Mutating an antibody Fv against SH3 domain-binding glutamic acid-rich-like protein 3

The starting design is an antibody Fv that sits on a largely helical, acidic face of its target, SH3 domain-binding glutamic acid-rich-like protein 3. All structures and binding effects described here are computed, and none has been measured.

Target sequence: MSGLRVYSTSVTGSREIKSQQSEVTRILDGKRIQYQLVDISQDNALRDEMRTLAGNPKATPPQIVNGDHYCGDYELFVEAVEQNTLQEFLKLA

Starting design: VH: QVQLQQSGPELEKPGASVKISCKASGYTFTLMIMNWVKQSHGKSLEWIGLIYTEDGETSYNQKFRGKATLTVDKSSSTAYMDLLSLTSEDSAVYFCARTYGIRSRFAYWGSGTPVTVSS VL: DIELTQSPAIMSASPGEKVTMTCSASSSDLRIHWYQQKSGTSPKRWIYDTSNLASGVPGRFSGSGSGNSYSLTISSVEAEDDATYYCQQSDEFPATFGSGTKVEIK

Numbering runs sequentially along each chain, not by an antibody scheme. Heavy-chain Phe29 in CDR-H1 rests against target Glu23, Ile27, Val78, Val81 and Glu82. In CDR-H3, heavy-chain Tyr100 lies on target Tyr74 and Val78 and, like heavy-chain Tyr108, hydrogen-bonds to target Glu82.

Salt bridges join heavy-chain Arg98 to target Glu82, heavy-chain Arg105 to target Asp73 and Glu75, and heavy-chain Asp55 and Glu57 to target Arg15. Light-chain Arg45 and Glu92 pair with target Glu79 and Lys58, respectively.

What do heavy-chain Arg98Asp and Thr99Arg do to the starting design?

Prediction: Predicted binding is far weaker. Arg98 had paired with target Glu82, while Thr99 only grazed target Glu75. The mutant cannot be placed reliably, so its contacts are unknown, but an aspartate facing a glutamate plausibly turns attraction into repulsion.

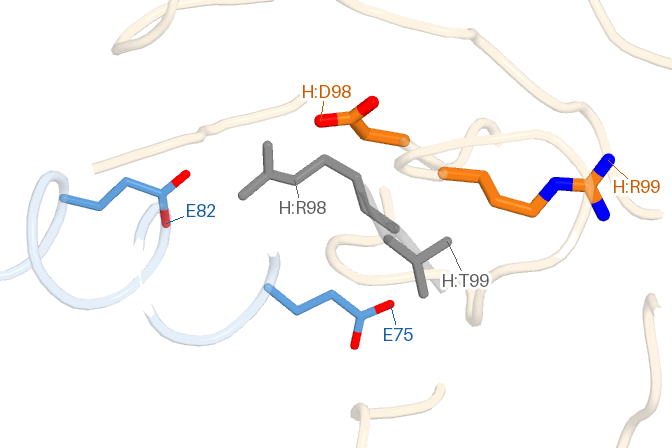
Heavy-chain Arg98Asp and Thr99Arg near target Glu75 and Glu82, with old side chains gray, new ones orange and target residues blue. Each close-up shows one of several predicted models, with close polar atoms joined by dashes; the description keeps to bonds found in a majority of the models.

How does a mutant with heavy-chain Tyr27Ser and light-chain Asp49Ser fare?

Prediction: The pair is expected to reduce affinity greatly. Tyr27 had only brushed target Glu82, and Asp49 target Leu76. These marginal contacts do not explain the loss, and the mutant yields no trustworthy model of the complex.

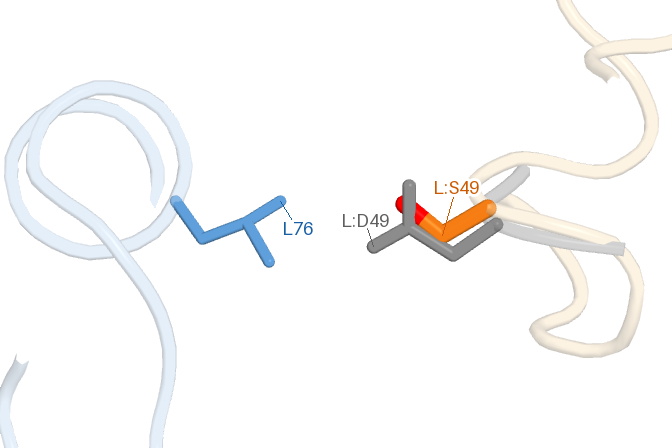
Light-chain Asp49Ser near target Leu76, with the mutant overlaid on the earlier pose.

What happens with heavy-chain Phe29Thr alone?

Prediction: Predicted binding is stronger, and this becomes the best design so far. Of the patch the ring covered, threonine keeps only target Val78, and heavy-chain Tyr108 loses its hydrogen bond to target Glu82. Broader contact is not always better: phenylalanine may fit awkwardly on a patch bordered by glutamates, where a side chain with a hydroxyl could be more comfortable.

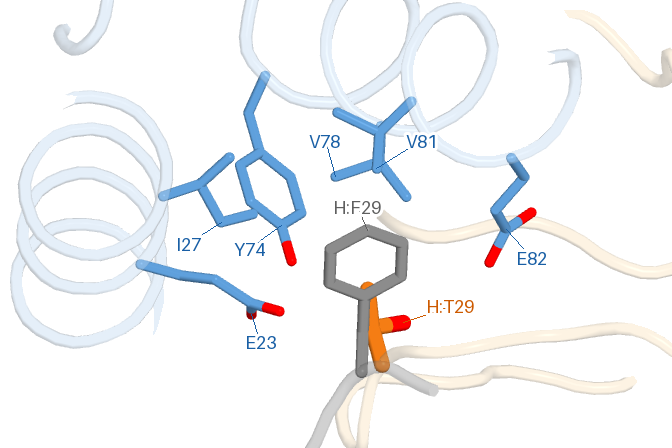
Heavy-chain Phe29Thr with target Glu23, Ile27, Tyr74, Val78, Val81 and Glu82.

With Thr29 carried forward, what is the effect of heavy-chain Gly101Arg?

Prediction: It is expected to reduce affinity. Glycine had skimmed target Glu16 and Gln20, whereas arginine forms salt bridges with target Asp73 and Glu75. Heavy-chain Arg105 meanwhile loses its bridge to that aspartate and its backbone hydrogen bond to that glutamate, so the two arginines seem to compete for partners.

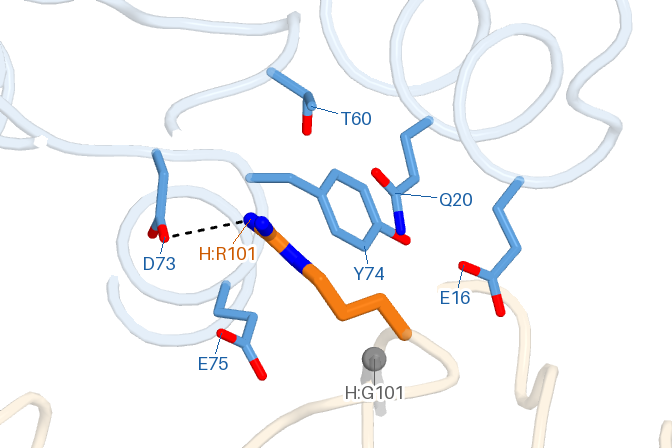
Heavy-chain Gly101Arg with target Glu16, Gln20, Asp73 and Glu75.

What follows from heavy-chain Thr28Phe plus light-chain Tyr48Trp?

Prediction: Predicted binding is much weaker. The larger side chains find nothing new: position 28 still hardly reaches target Glu82, and framework position 48 still leans on target Leu76. Heavy-chain Ser104 and Arg105 lose hydrogen bonds to target Glu75, suggesting that the added bulk unsettles CDR-H3.

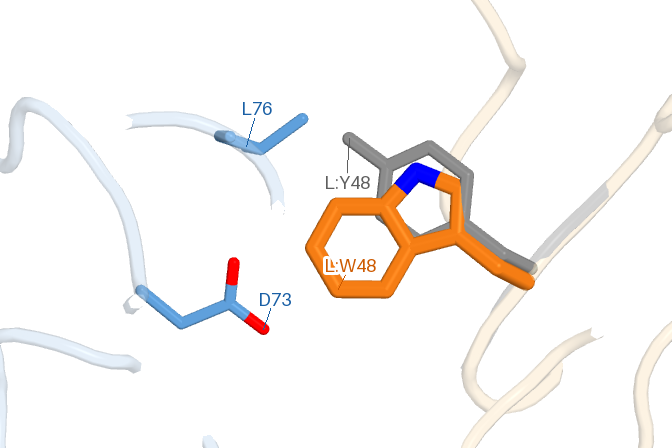
Light-chain Tyr48Trp near target Asp73 and Leu76, with the earlier binder overlaid on the new pose.

How do heavy-chain Arg98Lys and Thr99Arg compare with the best design so far?

Prediction: They are expected to reduce affinity sharply. Lys98 preserves the salt bridge to target Glu82, but Arg99 finds no lasting partner. Heavy-chain Arg105 trades target Asp73 for Glu79 and loses its backbone bond to target Glu75. Light-chain Asp49 also ends up near target Asp73, where the like charges may repel.

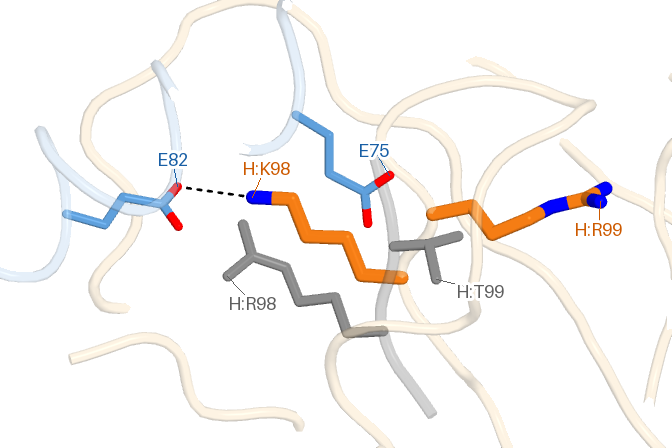
Heavy-chain Arg98Lys and Thr99Arg with target Glu75 and Glu82.

What about light-chain Asp29Gly together with Asp49Ile?

Prediction: Predicted binding is far weaker. Gly29 gives up a faint contact with target Pro57 and Lys58, and Ile49 brings a nonpolar group to the edge of target Asp73 and Glu75. Light-chain Glu92 loses its bridge to target Lys58, and heavy-chain Arg105 again swaps target Asp73 for Glu79. Either disruption could contribute.

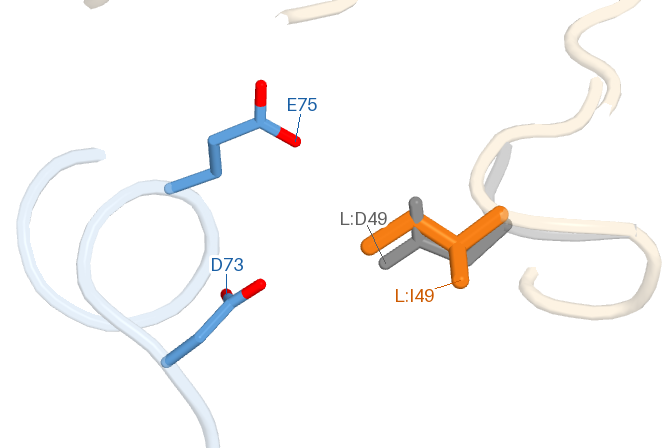
Light-chain Asp49Ile near target Asp73 and Glu75, with the earlier binder overlaid on the new pose.

What do heavy-chain Tyr100Lys and light-chain Arg31Pro bring?

Prediction: A large reduction in affinity is expected. Lys100 still lies along target Tyr74, Glu75 and Val78 and gains a backbone bond to target Gln20, but loses target Glu82. In CDR-L1, Arg31 had touched target Asn56 and paired with target Asp73, and proline does neither. The missing ring and the missing salt bridge are both plausible causes.

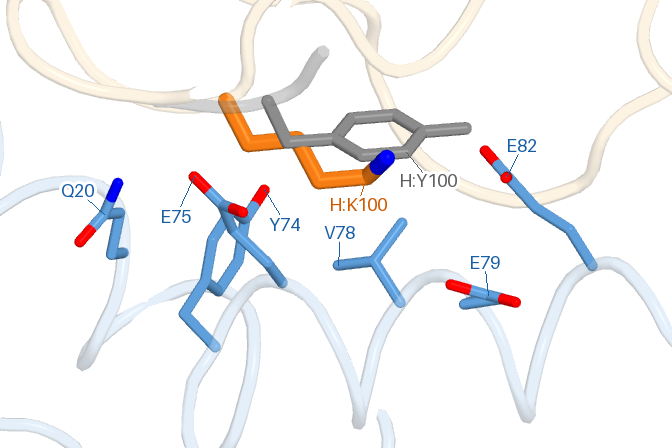
Heavy-chain Tyr100Lys with target Gln20, Tyr74, Glu75, Val78 and Glu82.

How does the design respond to heavy-chain Thr99Val and Ile102Tyr?

Prediction: Predicted binding is much weaker. Thr99 and Ile102 had made only glancing contact with target Glu75 and Glu16, respectively. No dependable pose emerges for the mutant, so the contacts leave the cause open.

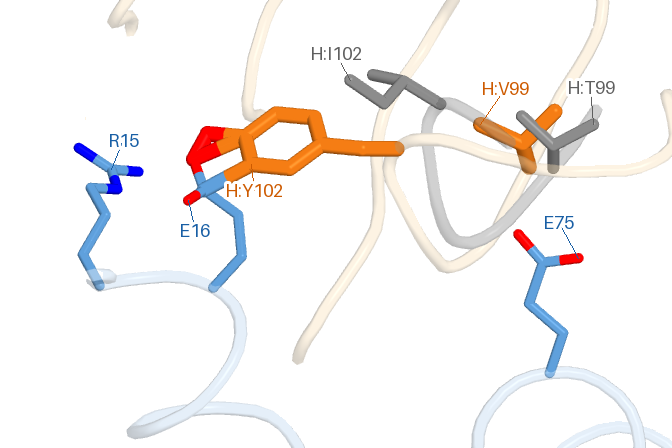
Heavy-chain Thr99Val and Ile102Tyr with target Arg15, Glu16 and Glu75.

What results from heavy-chain Thr29Ser and Leu31Asp?

Prediction: Predicted binding is weaker. Asp31 gains a salt bridge to target Arg15 but gives up leucine's packing on target Tyr74, and Ser29 lets go of target Val78. Heavy-chain Arg105 also loses its bridge to target Asp73 and its backbone bond to target Glu75. The new charge pair apparently cannot repay these losses.

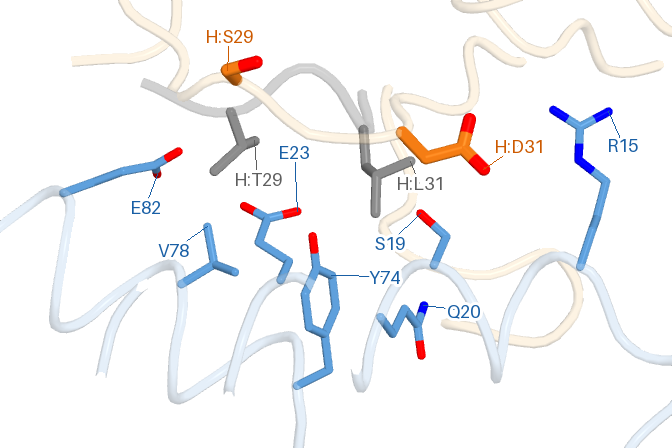
Heavy-chain Thr29Ser and Leu31Asp with target Arg15, Glu23, Tyr74 and Val78.

What is the outcome of heavy-chain Tyr100Phe with light-chain Leu30Lys?

Prediction: This combination is expected to reduce affinity greatly. Phe100 keeps the packing on target Tyr74, Glu75 and Val78 but loses target Glu82. Lys30 puts a positive charge beside target Lys58, which leucine had only grazed, and the salt bridges of light-chain Arg31 and Glu92 disappear. Repulsion between the lysines is a likely contributor, though neither mutation is tested alone.

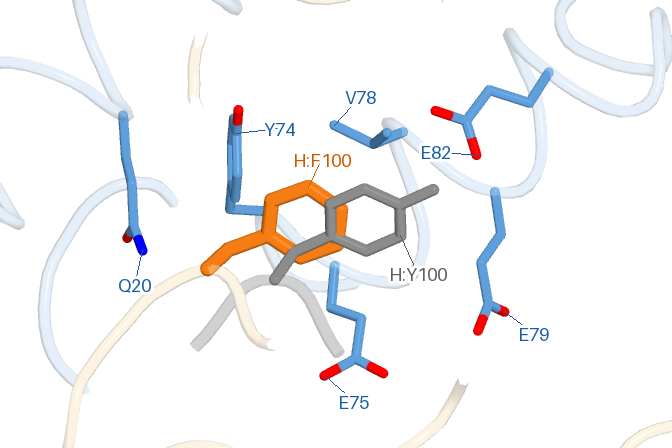
Heavy-chain Tyr100Phe with target Tyr74, Glu75, Val78 and Glu82.

What does heavy-chain Leu31Phe do on its own?

Prediction: Predicted binding is essentially unchanged, and the mutation is not kept. Leucine's contact with target Tyr74 gives way to ring contacts with target Glu16, Ser19 and Gln20. Heavy-chain Tyr100 and Tyr108 gain hydrogen bonds, with no evident net benefit.

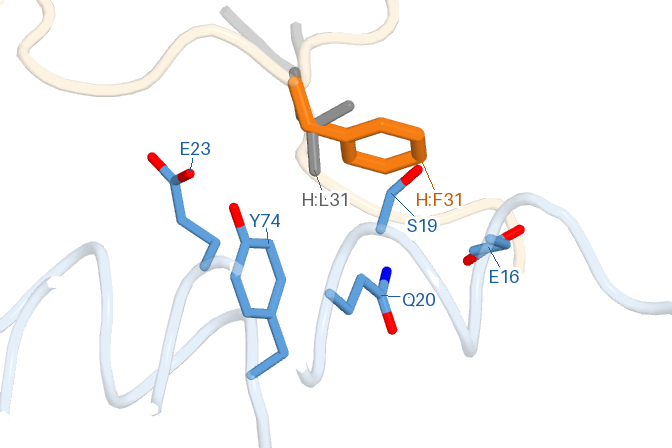
Heavy-chain Leu31Phe with target Glu16, Ser19, Gln20 and Tyr74.

How does heavy-chain Tyr100Ile fare alongside light-chain Arg31Trp?

Prediction: Predicted binding is weaker. Ile100 holds target Tyr74 and Val78 but not Glu75 or Glu82. Trp31 still touches target Asn56 but, being uncharged, cannot form the bridge to target Asp73, and light-chain Glu92 loses its bridge too. Nonpolar packing seems a poor substitute for those interactions.

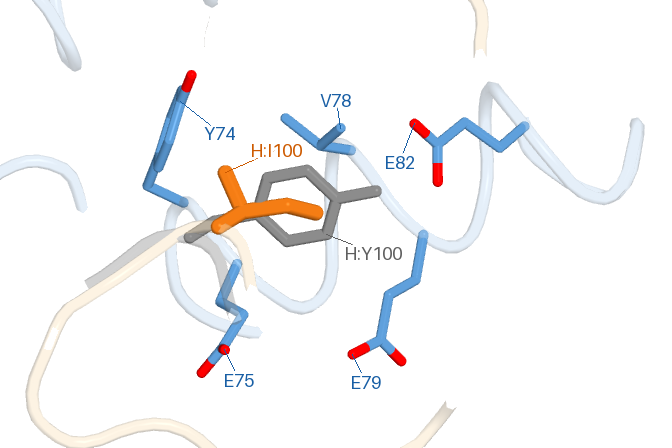
Heavy-chain Tyr100Ile with target Tyr74, Glu75, Val78 and Glu82.

What happens when heavy-chain Thr99Ser accompanies Tyr100Phe?

Prediction: The pair is expected to enhance affinity, and both mutations join the best design so far. Ser99, like threonine, merely brushes target Glu75. Phe100 stays on target Tyr74, Glu75 and Val78, losing the hydrogen bond to target Glu82 and gaining a backbone bond to target Gln20. The tyrosine hydroxyl thus appears dispensable, although the gain cannot be assigned to either mutation.

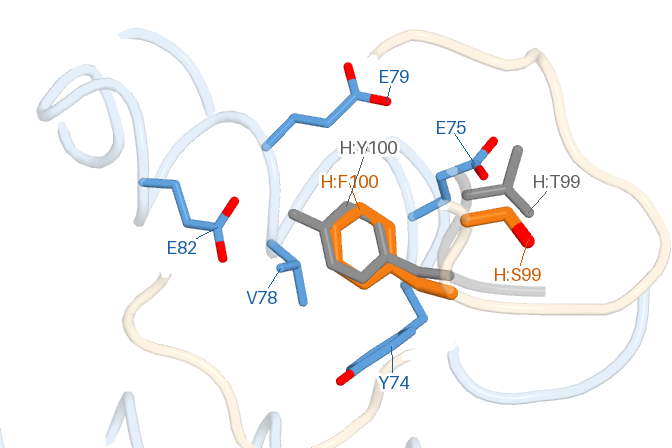
Heavy-chain Thr99Ser and Tyr100Phe with target Tyr74, Glu75, Val78 and Glu82.

On that background, what do heavy-chain Thr29Tyr and Tyr108Phe do?

Prediction: Predicted binding is stronger, and both are carried forward. By now Thr29 packs against target Val78 and Glu82, and both old residues hydrogen-bond to that glutamate. Tyr29 retains the packing without the bond, while Phe108 only skims target Glu79, Glu82 and Gln83. The contacts do not explain the gain, but hydrogen bonds to a surface glutamate may be worth little when water can replace them.

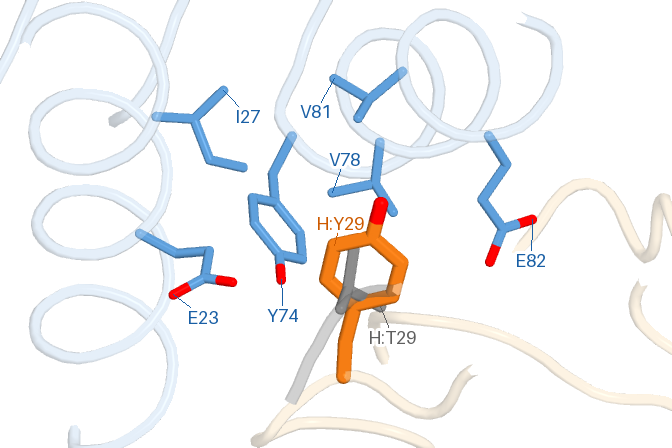
Heavy-chain Thr29Tyr with target Glu23, Ile27, Val78, Val81 and Glu82.

What is the effect of heavy-chain Tyr29Phe and Leu31Phe?

Prediction: Predicted binding is far weaker. Phe29 spreads back onto target Glu23, Ile27 and Val81, and position 31 moves from target Gln20 to Glu16 and Ser19. Heavy-chain Ile102 loses its backbone bond to target Glu16, and heavy-chain Ser104 and Arg105 lose hydrogen bonds to target Glu75. Wider CDR-H1 contact may come at the expense of CDR-H3.

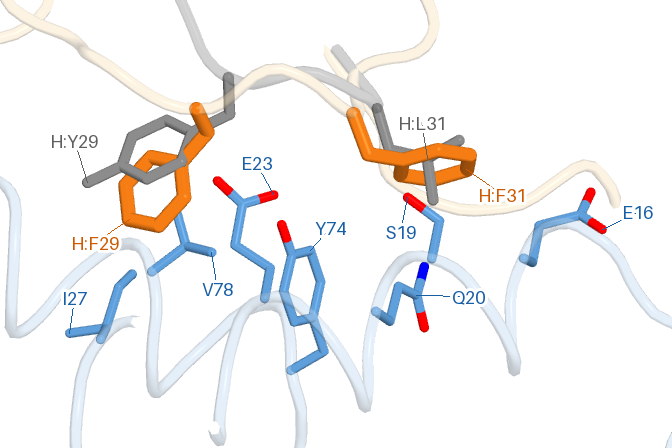
Heavy-chain Tyr29Phe and Leu31Phe with target Glu16, Ser19, Gln20, Glu23, Ile27 and Val78.

What about heavy-chain Leu31Phe with Phe108Tyr?

Prediction: These are expected to reduce affinity sharply. Tyr108 regains its hydrogen bond to target Glu82, while Phe31 again leaves target Gln20 for Glu16 and Ser19. Heavy-chain Ile102 loses its backbone bond, and light-chain Asp29 and Arg31 lose target Pro57 and Asp73, respectively. Since Leu31Phe was neutral earlier with Tyr108 present, its effect may depend on its other neighbours.

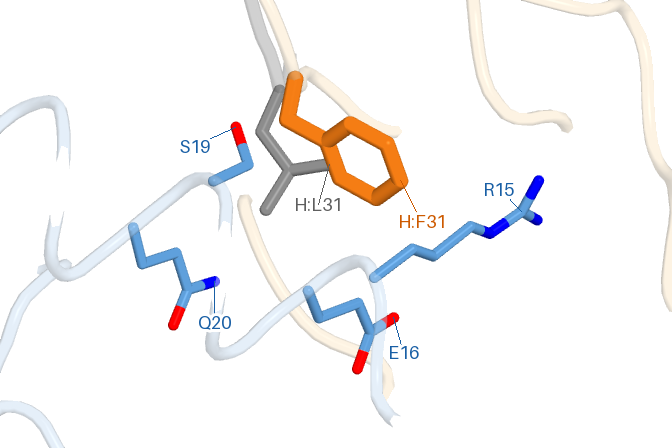
Heavy-chain Leu31Phe with target Arg15, Glu16, Ser19 and Gln20.

How does a mutant with heavy-chain Tyr29Phe and Ile102Lys compare?

Prediction: Its predicted binding is much weaker. The antibody shifts on the target, leaving Phe29 without a stable contact and Lys102 without the backbone bond to target Glu16. The light-chain contacts with target Pro57 and Asp73 go too, although light-chain Arg45 gains a bridge to target Glu75. A lysine placed near a glutamate does not guarantee a salt bridge.

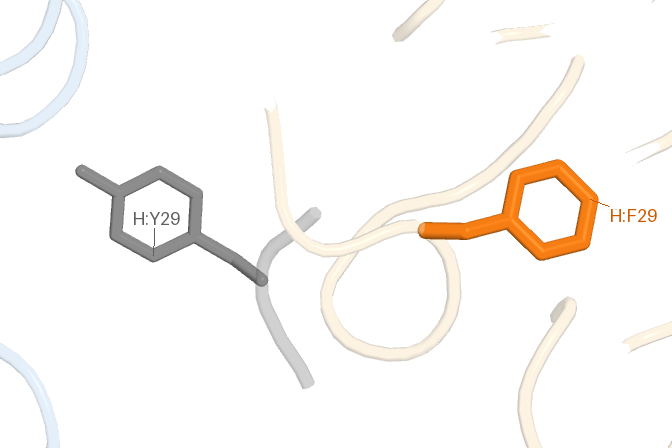
Heavy-chain Tyr29Phe, with the earlier binder overlaid on the new pose and no target residue near enough to draw.

The best design overall carries heavy-chain Phe29Tyr, Thr99Ser, Tyr100Phe and Tyr108Phe, with the light chain unchanged. Its predicted binding is far stronger than that of the starting design, and its interface is modelled with confidence.

Final design: VH: QVQLQQSGPELEKPGASVKISCKASGYTYTLMIMNWVKQSHGKSLEWIGLIYTEDGETSYNQKFRGKATLTVDKSSSTAYMDLLSLTSEDSAVYFCARSFGIRSRFAFWGSGTPVTVSS VL: DIELTQSPAIMSASPGEKVTMTCSASSSDLRIHWYQQKSGTSPKRWIYDTSNLASGVPGRFSGSGSGNSYSLTISSVEAEDDATYYCQQSDEFPATFGSGTKVEIK

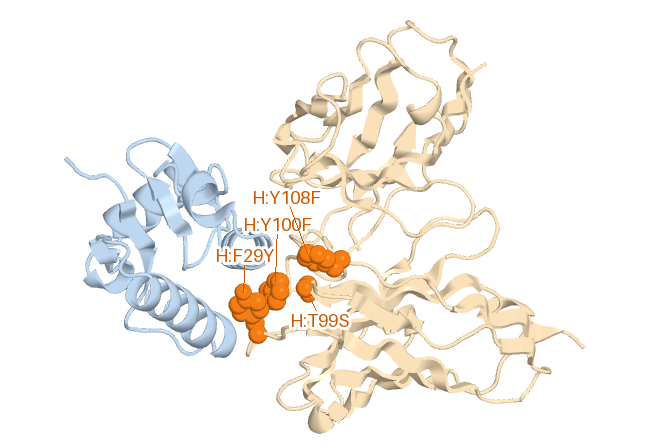
The final complex, with the target pale blue, the binder pale orange and side chains that differ from the start as orange spheres.

The predictions favor a compact nonpolar centre surrounded by matched charges. Heavy-chain position 100 does best with an aromatic ring over target Tyr74, Glu75 and Val78. Heavy-chain position 29 favors tyrosine or threonine over phenylalanine beside target Val78, and leucine is the safer choice at heavy-chain position 31. A small polar residue at heavy-chain 99 and phenylalanine at 108 accompany the best result, though neither is tested alone.

Around this centre, the favored design meets target Asp73, Glu75, Glu79 and Glu82 with arginines at heavy-chain 98 and 105 and light-chain 31 and 45. Acidic heavy-chain Asp55 and Glu57 answer target Arg15, and light-chain Glu92 answers target Lys58. Hydrogen bonds from heavy-chain Ile102, Ser104 and Arg105 hold CDR-H3 against target Glu16 and Glu75. The predictions disfavor like charges placed together, extra arginines competing for occupied partners, and bulk that disturbs these bonds, even when it adds contact.